The binder in this design run covers a mixed patch on acyl carrier protein from Pseudomonas. One helix of the target offers greasy side chains around a small serine, with acidic residues at one end. Beside it lie the tip of another helix and the loop that follows.

Target sequence: MDNEALRNKLNVMIAEQLGISEQEVSRGYGGYGHTLENLGADEYDIISLLMALSGEFGISISDEDAQTLDTPKAIYEYILKQTKG

The starting binder, a helical minibinder of 90 residues: SSVEWIQQNRQRISAENLSLEELRGIRDELEELFEEFLEEAEADIEEAEEAGDEEAVRAAKWAALYEFSQFMSMFGHLERVRAKKEAEEQ

Co-folded model of the target and the binder:
Amino acid sequence: MDNEALRNKLNVMIAEQLGISEQEVSRGYGGYGHTLENLGADEYDIISLLMALSGEFGISISDEDAQTLDTPKAIYEYILKQTKG
Amino acid sequence: SSVEWIQQNRQRISAENLSLEELRGIRDELEELFEEFLEEAEADIEEAEEAGDEEAVRAAKWAALYEFSQFMSMFGHLERVRAKKEAEEQ
């Protein structure tokens, strides 16, 4: 899966979890403080999202790593590292 | 499935200006689905445990946690939307 396809799939998954548009998710890649919490996520949203990501991409996300995954950009970079590295 | 229903309705309540009556209807259905989920999840875990299949037990518990988290987030989101709408209509 190339980087554009990965980003698009991630955006769809975040949008579906939070009930927001993919455009709203995309604003979180600009390096601004657009956290998942600012997009409307609560702790159960984050648990569900990370579980869905683990299943979709075949990766394990440690509790320690999960604490750093607070923006769409951080999640994208993490998945890229775990799947392409 | 319950997760598909939750995702569809979460998007619906964000995109539409639903009435308090409509929000209550969604909550009632969510509560019914949640009770059914709890019974099914407990039965699935028990069945896996009785089979003595450690991988099946882990899979059943993982699936239950995922779905439980989806319900909890939806209950919280729905209540926030309901409370905001009620405050605007007083």
């Amino acid at each position: 899966m190339d980087n554009e396809a990965l980003r698009n799939k991630l955006n769809v998954m975040i949008a579906e979890q939070l009930g927001i548009s993919e455009q709203e998710v995309s604003r979180g890649y600009g390096g601004y403080g657009h956290t998942l919490e600012n997009l409307g996520a609560d702790e159960y949203d984050i648990i569900s999202l990370l579980m869905a990501l683990s299943g979709e991409f075949g990766i394990s996300i440690s509790d320690e790593d999960a604490q750093t995954l607070d923006t769409p950009k951080a999640i994208y970079e993490y998945i890229l590292k775990q799947t392409k590295g | 499935s319950s997760v598909e229903w939750i995702q569809q309705n979460r998007q619906r309540i964000s995109a539409e200006n639903l009435s308090l009556e409509e929000l209550r209807g969604i909550r009632d259905e969510l509560e019914e689905l949640f009770e059914e989920f709890l019974e099914e999840a407990e039965a699935d875990i028990e069945e896996a445990e009785e089979a003595g299949d450690e991988e099946a037990v882990r899979a059943a518990k993982w699936a239950a946690l995922y779905e439980f988290s989806q319900f909890m987030s939806m209950f919280g989101h729905l209540e926030r939307v309901r409370a905001k709408k009620e405050a605007e209509e007083q």

The binder's third helix lies along the target's Tyr44, Ile47, Ser48 and Met51 and reaches Asp42 and Asp45, while its first helix meets the target around Leu18 and Gly19. All structures and all changes in binding described here come from computation, not from measurement. Each variant mutates the running best, initially the starting binder, and is compared with it.

## Variant 1: Gln11 and Met72

What does Gln11→Ala/Met72→Glu do? The binder's Gln11 only grazes the target's Gly19, while Met72 rests against the target's Tyr44.

Result: The variant is predicted to bind much more weakly, and no reliable pose emerges. Glutamate may be unwelcome beside an aromatic ring on an already acidic surface, but either mutation could be responsible.

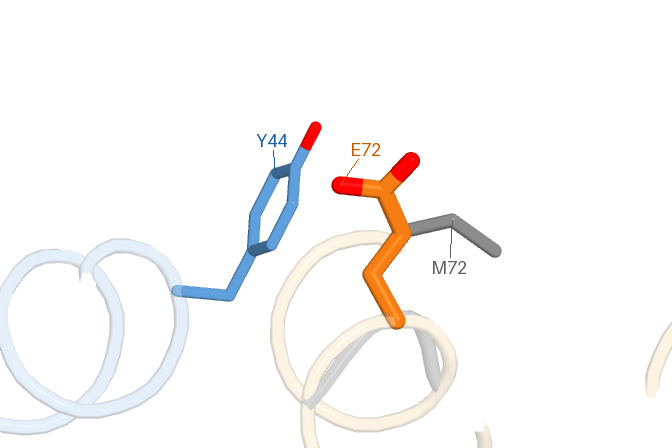
Met72→Glu near the target's Tyr44, laid onto the earlier pose, with the old side chain gray, the new one orange and target residues blue. Each close-up shows one of several predicted models, with close polar atoms joined by dashes; the description keeps to bonds found in a majority of the models.

## Variant 2: Leu65 and Tyr66

How does Leu65→Ala/Tyr66→His fare? Both original residues lean on the target's Met51, and Tyr66 also covers its Ser48.

Result: Predicted affinity is far lower. His66 keeps both contacts and adds a hydrogen bond to the target's Ser48, and the binder's Ser69 and Gln70 also gain contacts with that serine. Ala65, however, hardly reaches Met51. Thinner nonpolar cover over the methionine may outweigh those gains.

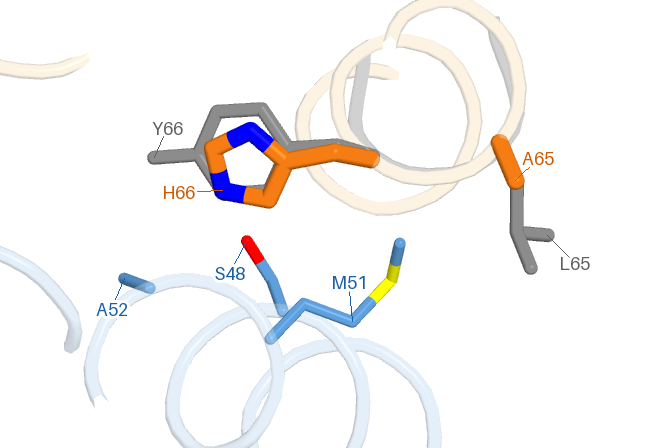
Leu65→Ala/Tyr66→His with the target's Ser48, Met51 and Ala52.

## Variant 3: Tyr66

What about Tyr66→Leu alone? The tyrosine lies across the target's Ser48 and Met51.

Result: This is a much poorer predicted binder, with no dependable pose. Leucine is hydrophobic but lacks tyrosine's reach, flat ring and hydroxyl, so greasiness alone seems insufficient here.

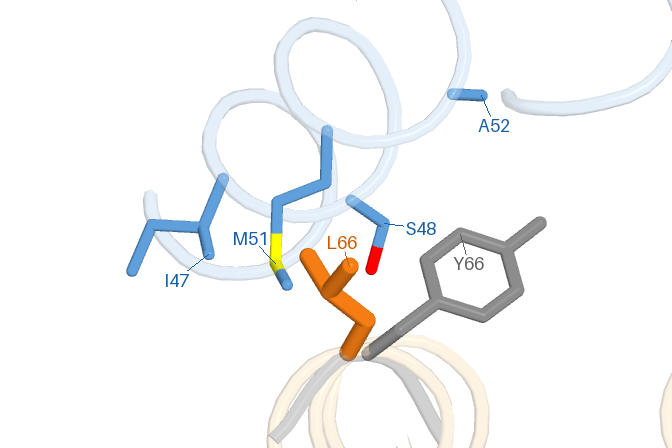
Tyr66→Leu on the earlier pose, with the target's Ile47, Ser48, Met51 and Ala52.

## Variant 4: Ser69

What follows from Ser69→Leu? This small binder residue sits against the target's Tyr44 and Ile47.

Result: Predicted affinity falls sharply. Leu69 touches the same two residues, but the binder adopts a different pose. Leucine suits such neighbors chemically, so the difficulty may lie in how this particular binder settles around the added bulk.

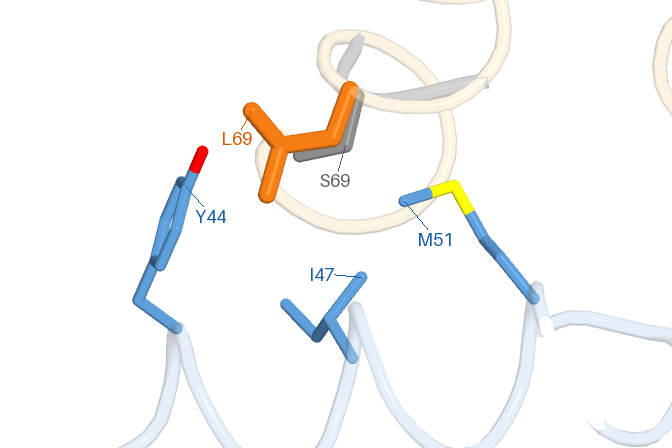
Ser69→Leu with the target's Tyr44, Ile47 and Met51, the old binder laid onto the new pose.

## Variant 5: Met72

How does the interface respond to Met72→Trp? The methionine's partner on the target is Tyr44.

Result: The variant is predicted to bind far more weakly, and its placement is uncertain. A flexible methionine can mold itself to a ring in a way that rigid, bulky tryptophan perhaps cannot.

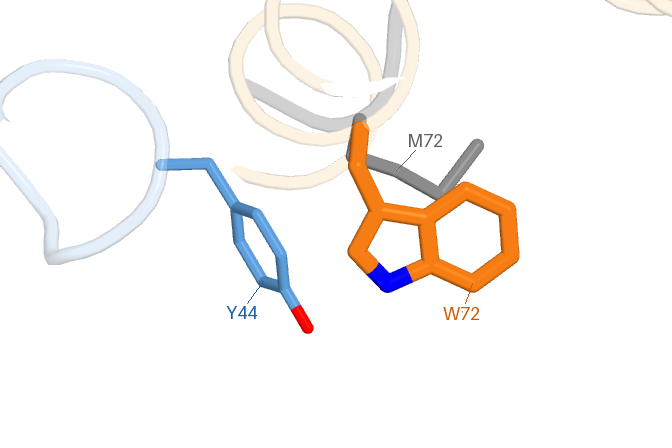
Met72→Trp beside the target's Tyr44.

## Variant 6: Arg10 and Leu65

What happens with Arg10→His/Leu65→Ile? Arg10 forms a salt bridge with the target's Asp45, lies against its Leu18 and hydrogen-bonds to that leucine's backbone. Leu65 contacts the target's Met51.

Result: Predicted affinity is much lower, with no trustworthy pose. Histidine is shorter than arginine and mostly neutral, while isoleucine branches closer to the backbone than leucine. Either difference could be costly.

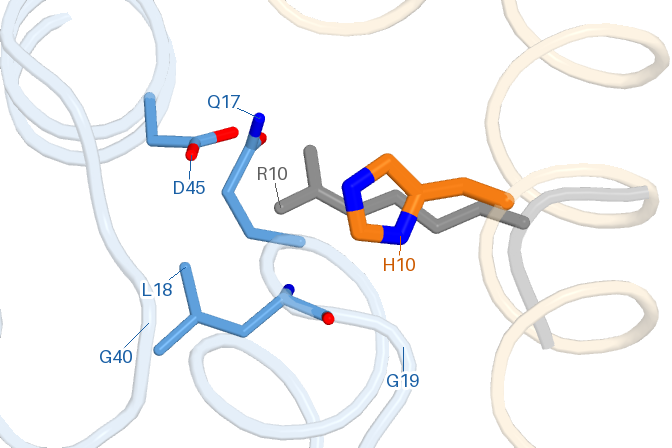
Arg10→His on the earlier pose, with the target's Gln17, Leu18, Gly19, Gly40 and Asp45.

## Variant 7: Tyr66 and Arg80

Where does Tyr66→Phe/Arg80→His lead? Tyr66 covers the target's Ser48 and Met51, and Arg80 pairs with its Asp42.

Result: The pair makes a far poorer predicted binder that cannot be placed with confidence. Histidine is unlikely to preserve the salt bridge, but this variant cannot separate that from the loss of tyrosine's hydroxyl.

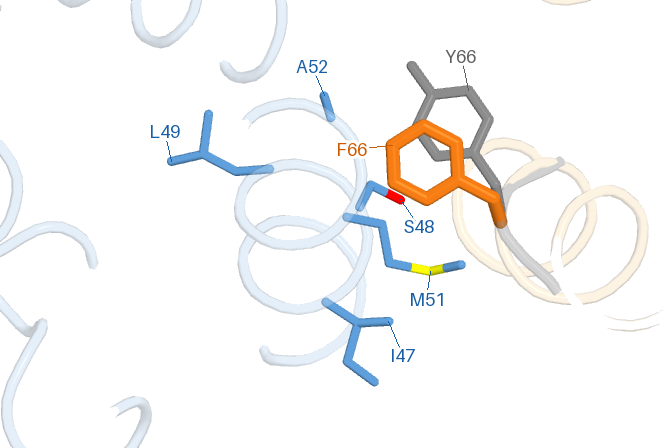
Tyr66→Phe on the earlier pose, with the target's Ile47, Ser48, Met51 and Ala52.

## Variant 8: Ser69 and Gln70

What comes of Ser69→Phe/Gln70→Thr? Ser69 meets the target's Tyr44 and Ile47. Gln70 hydrogen-bonds to the target's Gln17 and sits against its Ser48, with a backbone hydrogen bond there too.

Result: Binding is predicted to be much weaker, and the pose is unresolved. Phenylalanine may crowd the interface, threonine may fall short of Gln17, or both.

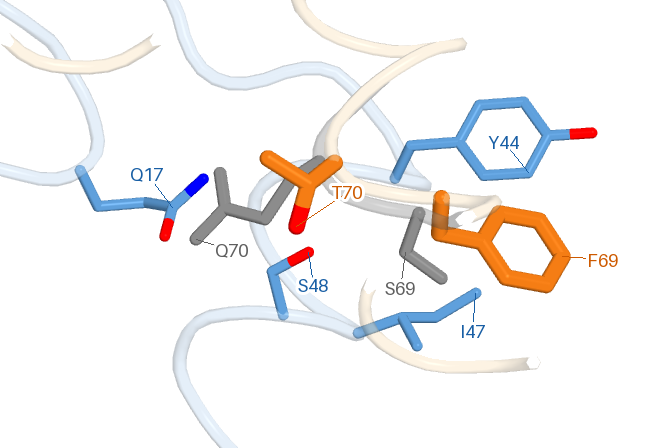
Ser69→Phe/Gln70→Thr on the earlier pose, with the target's Gln17, Tyr44, Ile47 and Ser48.

## Variant 9: Gln11

What is the effect of Gln11→Asn, which shortens the side chain by one carbon? Gln11 makes only glancing contact with the target's Gly19.

Result: Predicted affinity drops steeply. Asn11 still brushes Gly19, and the binder's Ser73 no longer packs against the target's Asp45. Such small differences do not explain the drop, though asparagine's poorer fit in helices could contribute.

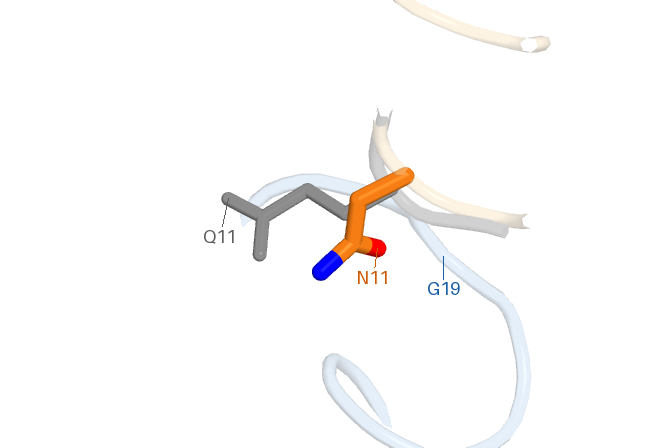
Gln11→Asn near the target's Gly19.

## Variant 10: Phe68

How does Phe68→Val play out? The binder's Phe68 scarcely touches the target's Tyr44.

Result: This variant is predicted to bind much more weakly and has no convincing pose. So faint a contact hardly accounts for that. Phe68 may instead support the binder's own fold, a job for which small, branched valine is less suited.

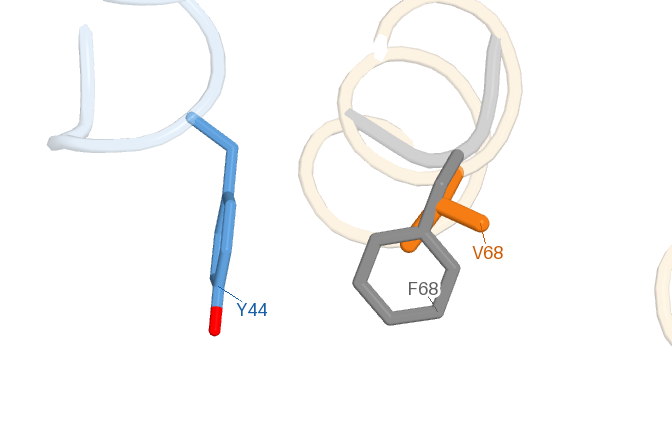
Phe68→Val near the target's Tyr44.

## Variant 11: Trp62 and Phe68

What does Trp62→Asn/Phe68→Met change? Trp62 presses on the target's Met51, and Phe68 skims its Tyr44.

Result: The variant is a much poorer predicted binder, without a settled pose. Small, polar asparagine probably leaves Met51 less covered, although the second lost ring may matter as well.

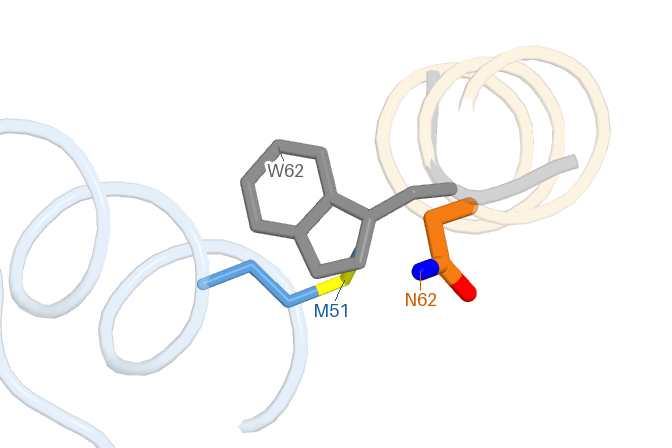
Trp62→Asn on the earlier pose, beside the target's Met51.

## Variant 12: Tyr66 and Phe68

And Tyr66→Leu/Phe68→Ile? Tyr66 rests on the target's Ser48 and Met51, with Phe68 at the fringe of its Tyr44.

Result: Predicted affinity is far lower, and no pose is reliable. Tyr66→Leu had the same effect alone, so this shows only that Ile68 does not rescue it.

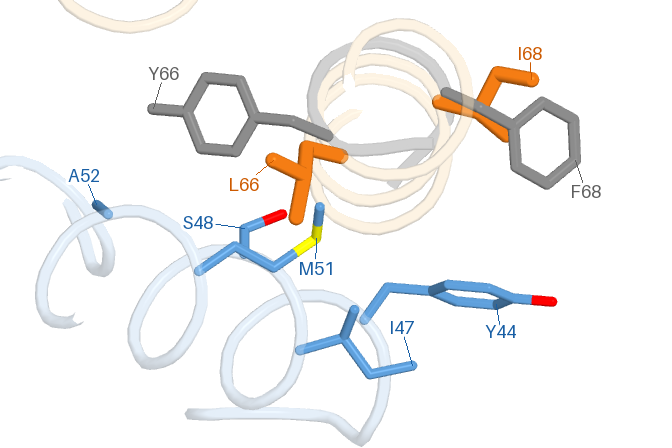
Tyr66→Leu/Phe68→Ile on the earlier pose, with the target's Tyr44, Ile47, Ser48, Met51 and Ala52.

## Variant 13: Arg10 and Leu65

How does Arg10→Gln/Leu65→Phe compare? Arg10 links the target's Leu18 and Asp45, while Leu65 sits on its Met51.

Result: Much weaker binding is predicted, and the binder's position is left in doubt. Glutamine can donate hydrogen bonds but cannot form a salt bridge, and phenylalanine may be too large for leucine's place. Neither is tested alone.

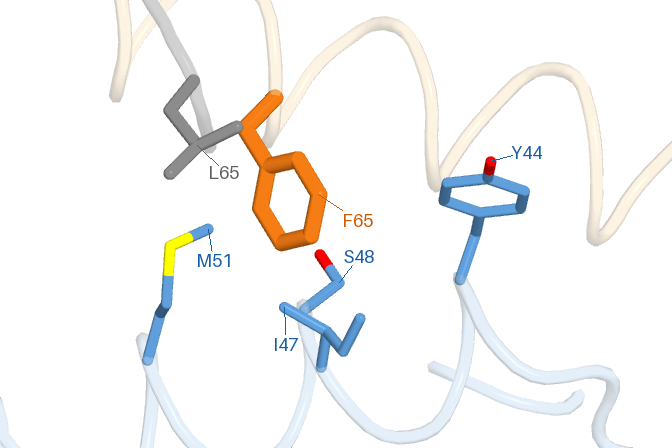
Leu65→Phe with the target's Tyr44, Ile47, Ser48 and Met51.

## Variant 14: Tyr66

What does Tyr66→Phe do by itself? It removes just the hydroxyl from the ring lying on the target's Ser48 and Met51.

Result: Predicted affinity is much lower. Phe66 keeps both contacts and also reaches the target's Ala52, so the contacts give no explanation. The hydroxyl seems to matter even without an evident hydrogen bond to the target, and its loss alone could account for variant 7.

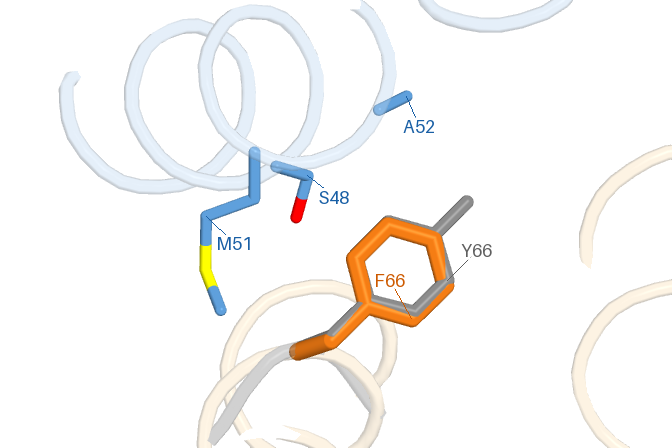
Tyr66→Phe with the target's Ser48, Met51 and Ala52.

## Variant 15: Gln11

What happens with Gln11→Arg? The glutamine lies just within reach of the target's Gly19.

Result: This variant is predicted to bind more tightly and becomes the running best. Arg11 also only grazes Gly19, so no new contact explains the gain. A long, positive side chain may suit this acidic target, and arginine sits more comfortably in a helix than the asparagine tried earlier.

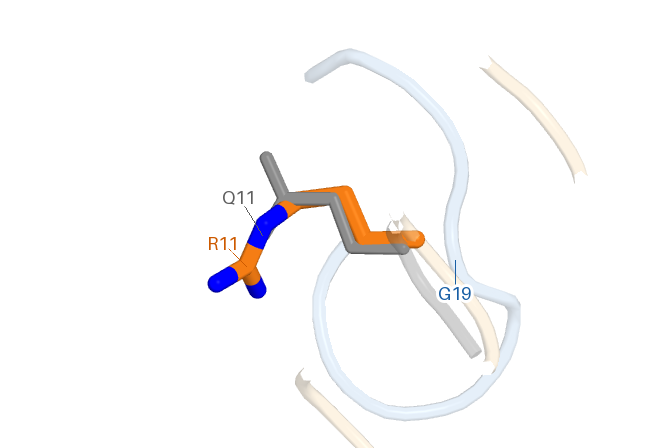
Gln11→Arg near the target's Gly19.

## Variant 16: Gly25

With Arg11 in place, what does Gly25→Ala do? Gly25 is in the binder's second helix and has no lasting contact with the target.

Result: Predicted affinity is essentially unchanged, and the mutation is not kept. Ala25 has no steady contact either. Alanine generally stabilizes helices relative to glycine, but no benefit shows here.

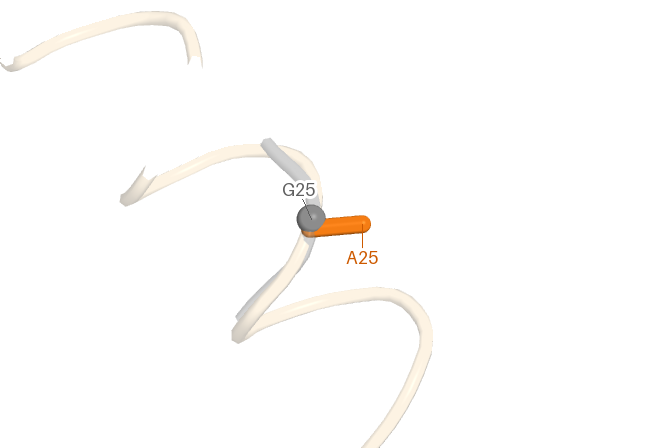
Gly25→Ala, with no target residue close enough to be drawn.

## Variant 17: Gln7

How does Gln7→Arg fare? In the running best, the binder's Gln7 lies against the target's Glu16.

Result: The variant is predicted to bind about as tightly as before, so the running best stands. Arg7 only brushes the target's Glu16 and Gln17. Opposite charges are close but form no salt bridge, which may be why little changes.

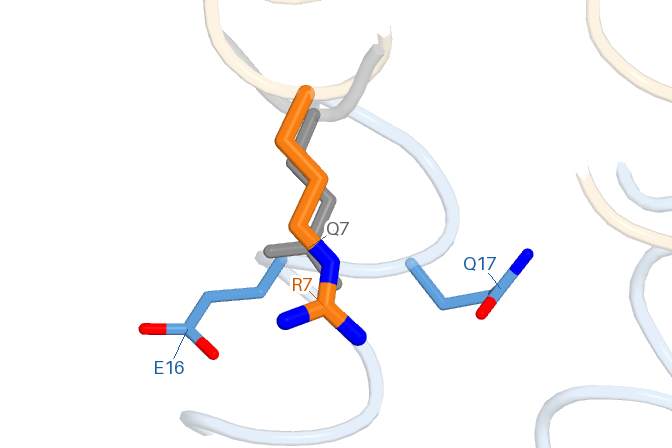
Gln7→Arg with the target's Glu16 and Gln17.

## Variant 18: Gln7 and Ser69

What do Gln7→Arg/Ser69→Leu do together? Gln7 touches the target's Glu16, and Ser69 its Tyr44 and Ile47.

Result: Predicted affinity is higher, and both mutations join Arg11 in the running best. Arg7 now forms a salt bridge with the target's Glu16, while Leu69 contacts its Tyr44, Ile47 and Ser48. The binder's Gln70 trades its packing and backbone hydrogen bond at Ser48 for a side-chain hydrogen bond, and its Ser73 stops packing against Tyr44.

Arg7 made no difference without Leu69, and Leu69 was strongly unfavorable in the starting binder. One reading is that the added arginines help hold a pose in which leucine's bulk becomes useful.

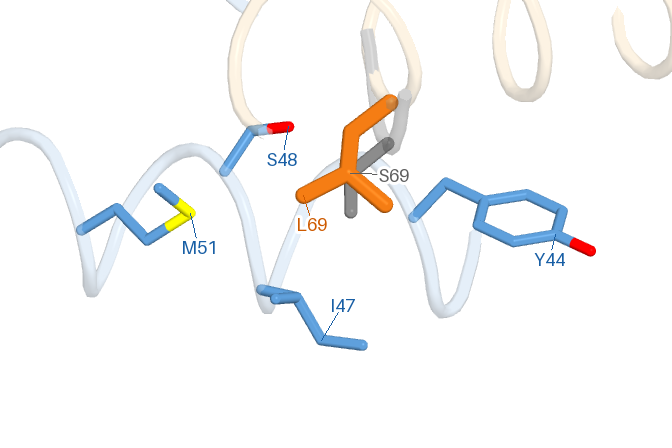
Ser69→Leu with the target's Tyr44, Ile47, Ser48 and Met51.

## Variant 19: Ser73

What follows from Ser73→Phe? In the running best, Ser73 hydrogen-bonds to the target's Asp42 and Asp45.

Result: The variant is predicted to bind far more weakly, has no credible pose and is set aside. Phenylalanine's ring cannot make those hydrogen bonds and probably crowds two carboxylates that prefer polar company.

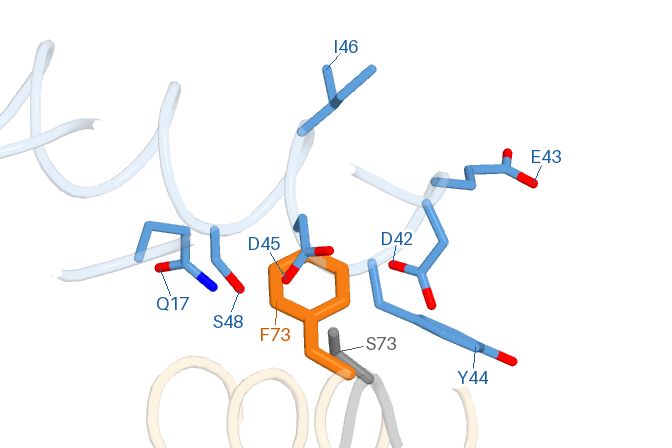
Ser73→Phe on the earlier pose, with target residues including Asp42, Tyr44 and Asp45.

## What the target wants

The best design overall is variant 18, carrying Gln7→Arg/Gln11→Arg/Ser69→Leu. It is predicted to bind much more tightly than the starting binder, with a confidently modelled interface.

Its sequence: SSVEWIRQNRRRISAENLSLEELRGIRDELEELFEEFLEEAEADIEEAEEAGDEEAVRAAKWAALYEFLQFMSMFGHLERVRAKKEAEEQ

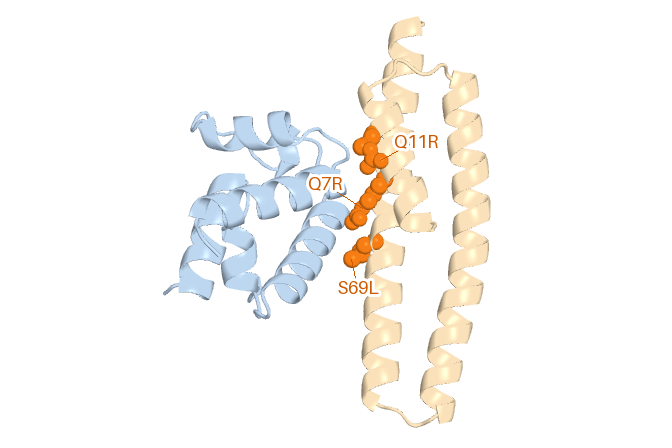
The final complex, with the target pale blue, the binder pale orange and the side chains that differ from the start as orange spheres.

The predictions favor a hydrophobic center on the binder's third helix. Trp62, Leu65 and Tyr66 gather on the target's Met51, while Leu69 and Met72 cover its Tyr44, with Leu69 also reaching Ile47 and Ser48. Position 66 does best as tyrosine, and leucine at 69 is favored only in the design that also has Arg7 and Arg11.

Around that center, the predictions favor positive and polar side chains. The binder's Arg7, Arg10 and Arg80 pair with the target's Glu16, Asp45 and Asp42 respectively. Arg10 also hydrogen-bonds to the target backbone at Gln17, Leu18 and Gly40, while Arg11 rests on Gly19 and Ser14 bonds to that glycine's backbone. The binder's Gln70 supplies hydrogen bonds to the target's Gln17 and Ser48, and its small Ser73 to both aspartates. Support for keeping Arg10, Trp62, Leu65, Gln70 and Arg80 comes from their contacts and from paired mutations only.

The predictions argue against large rings at binder positions 72 and 73, leucine or phenylalanine at 66, asparagine at 11 and valine at 68. The last two show that a residue can matter to predicted binding while hardly touching the target.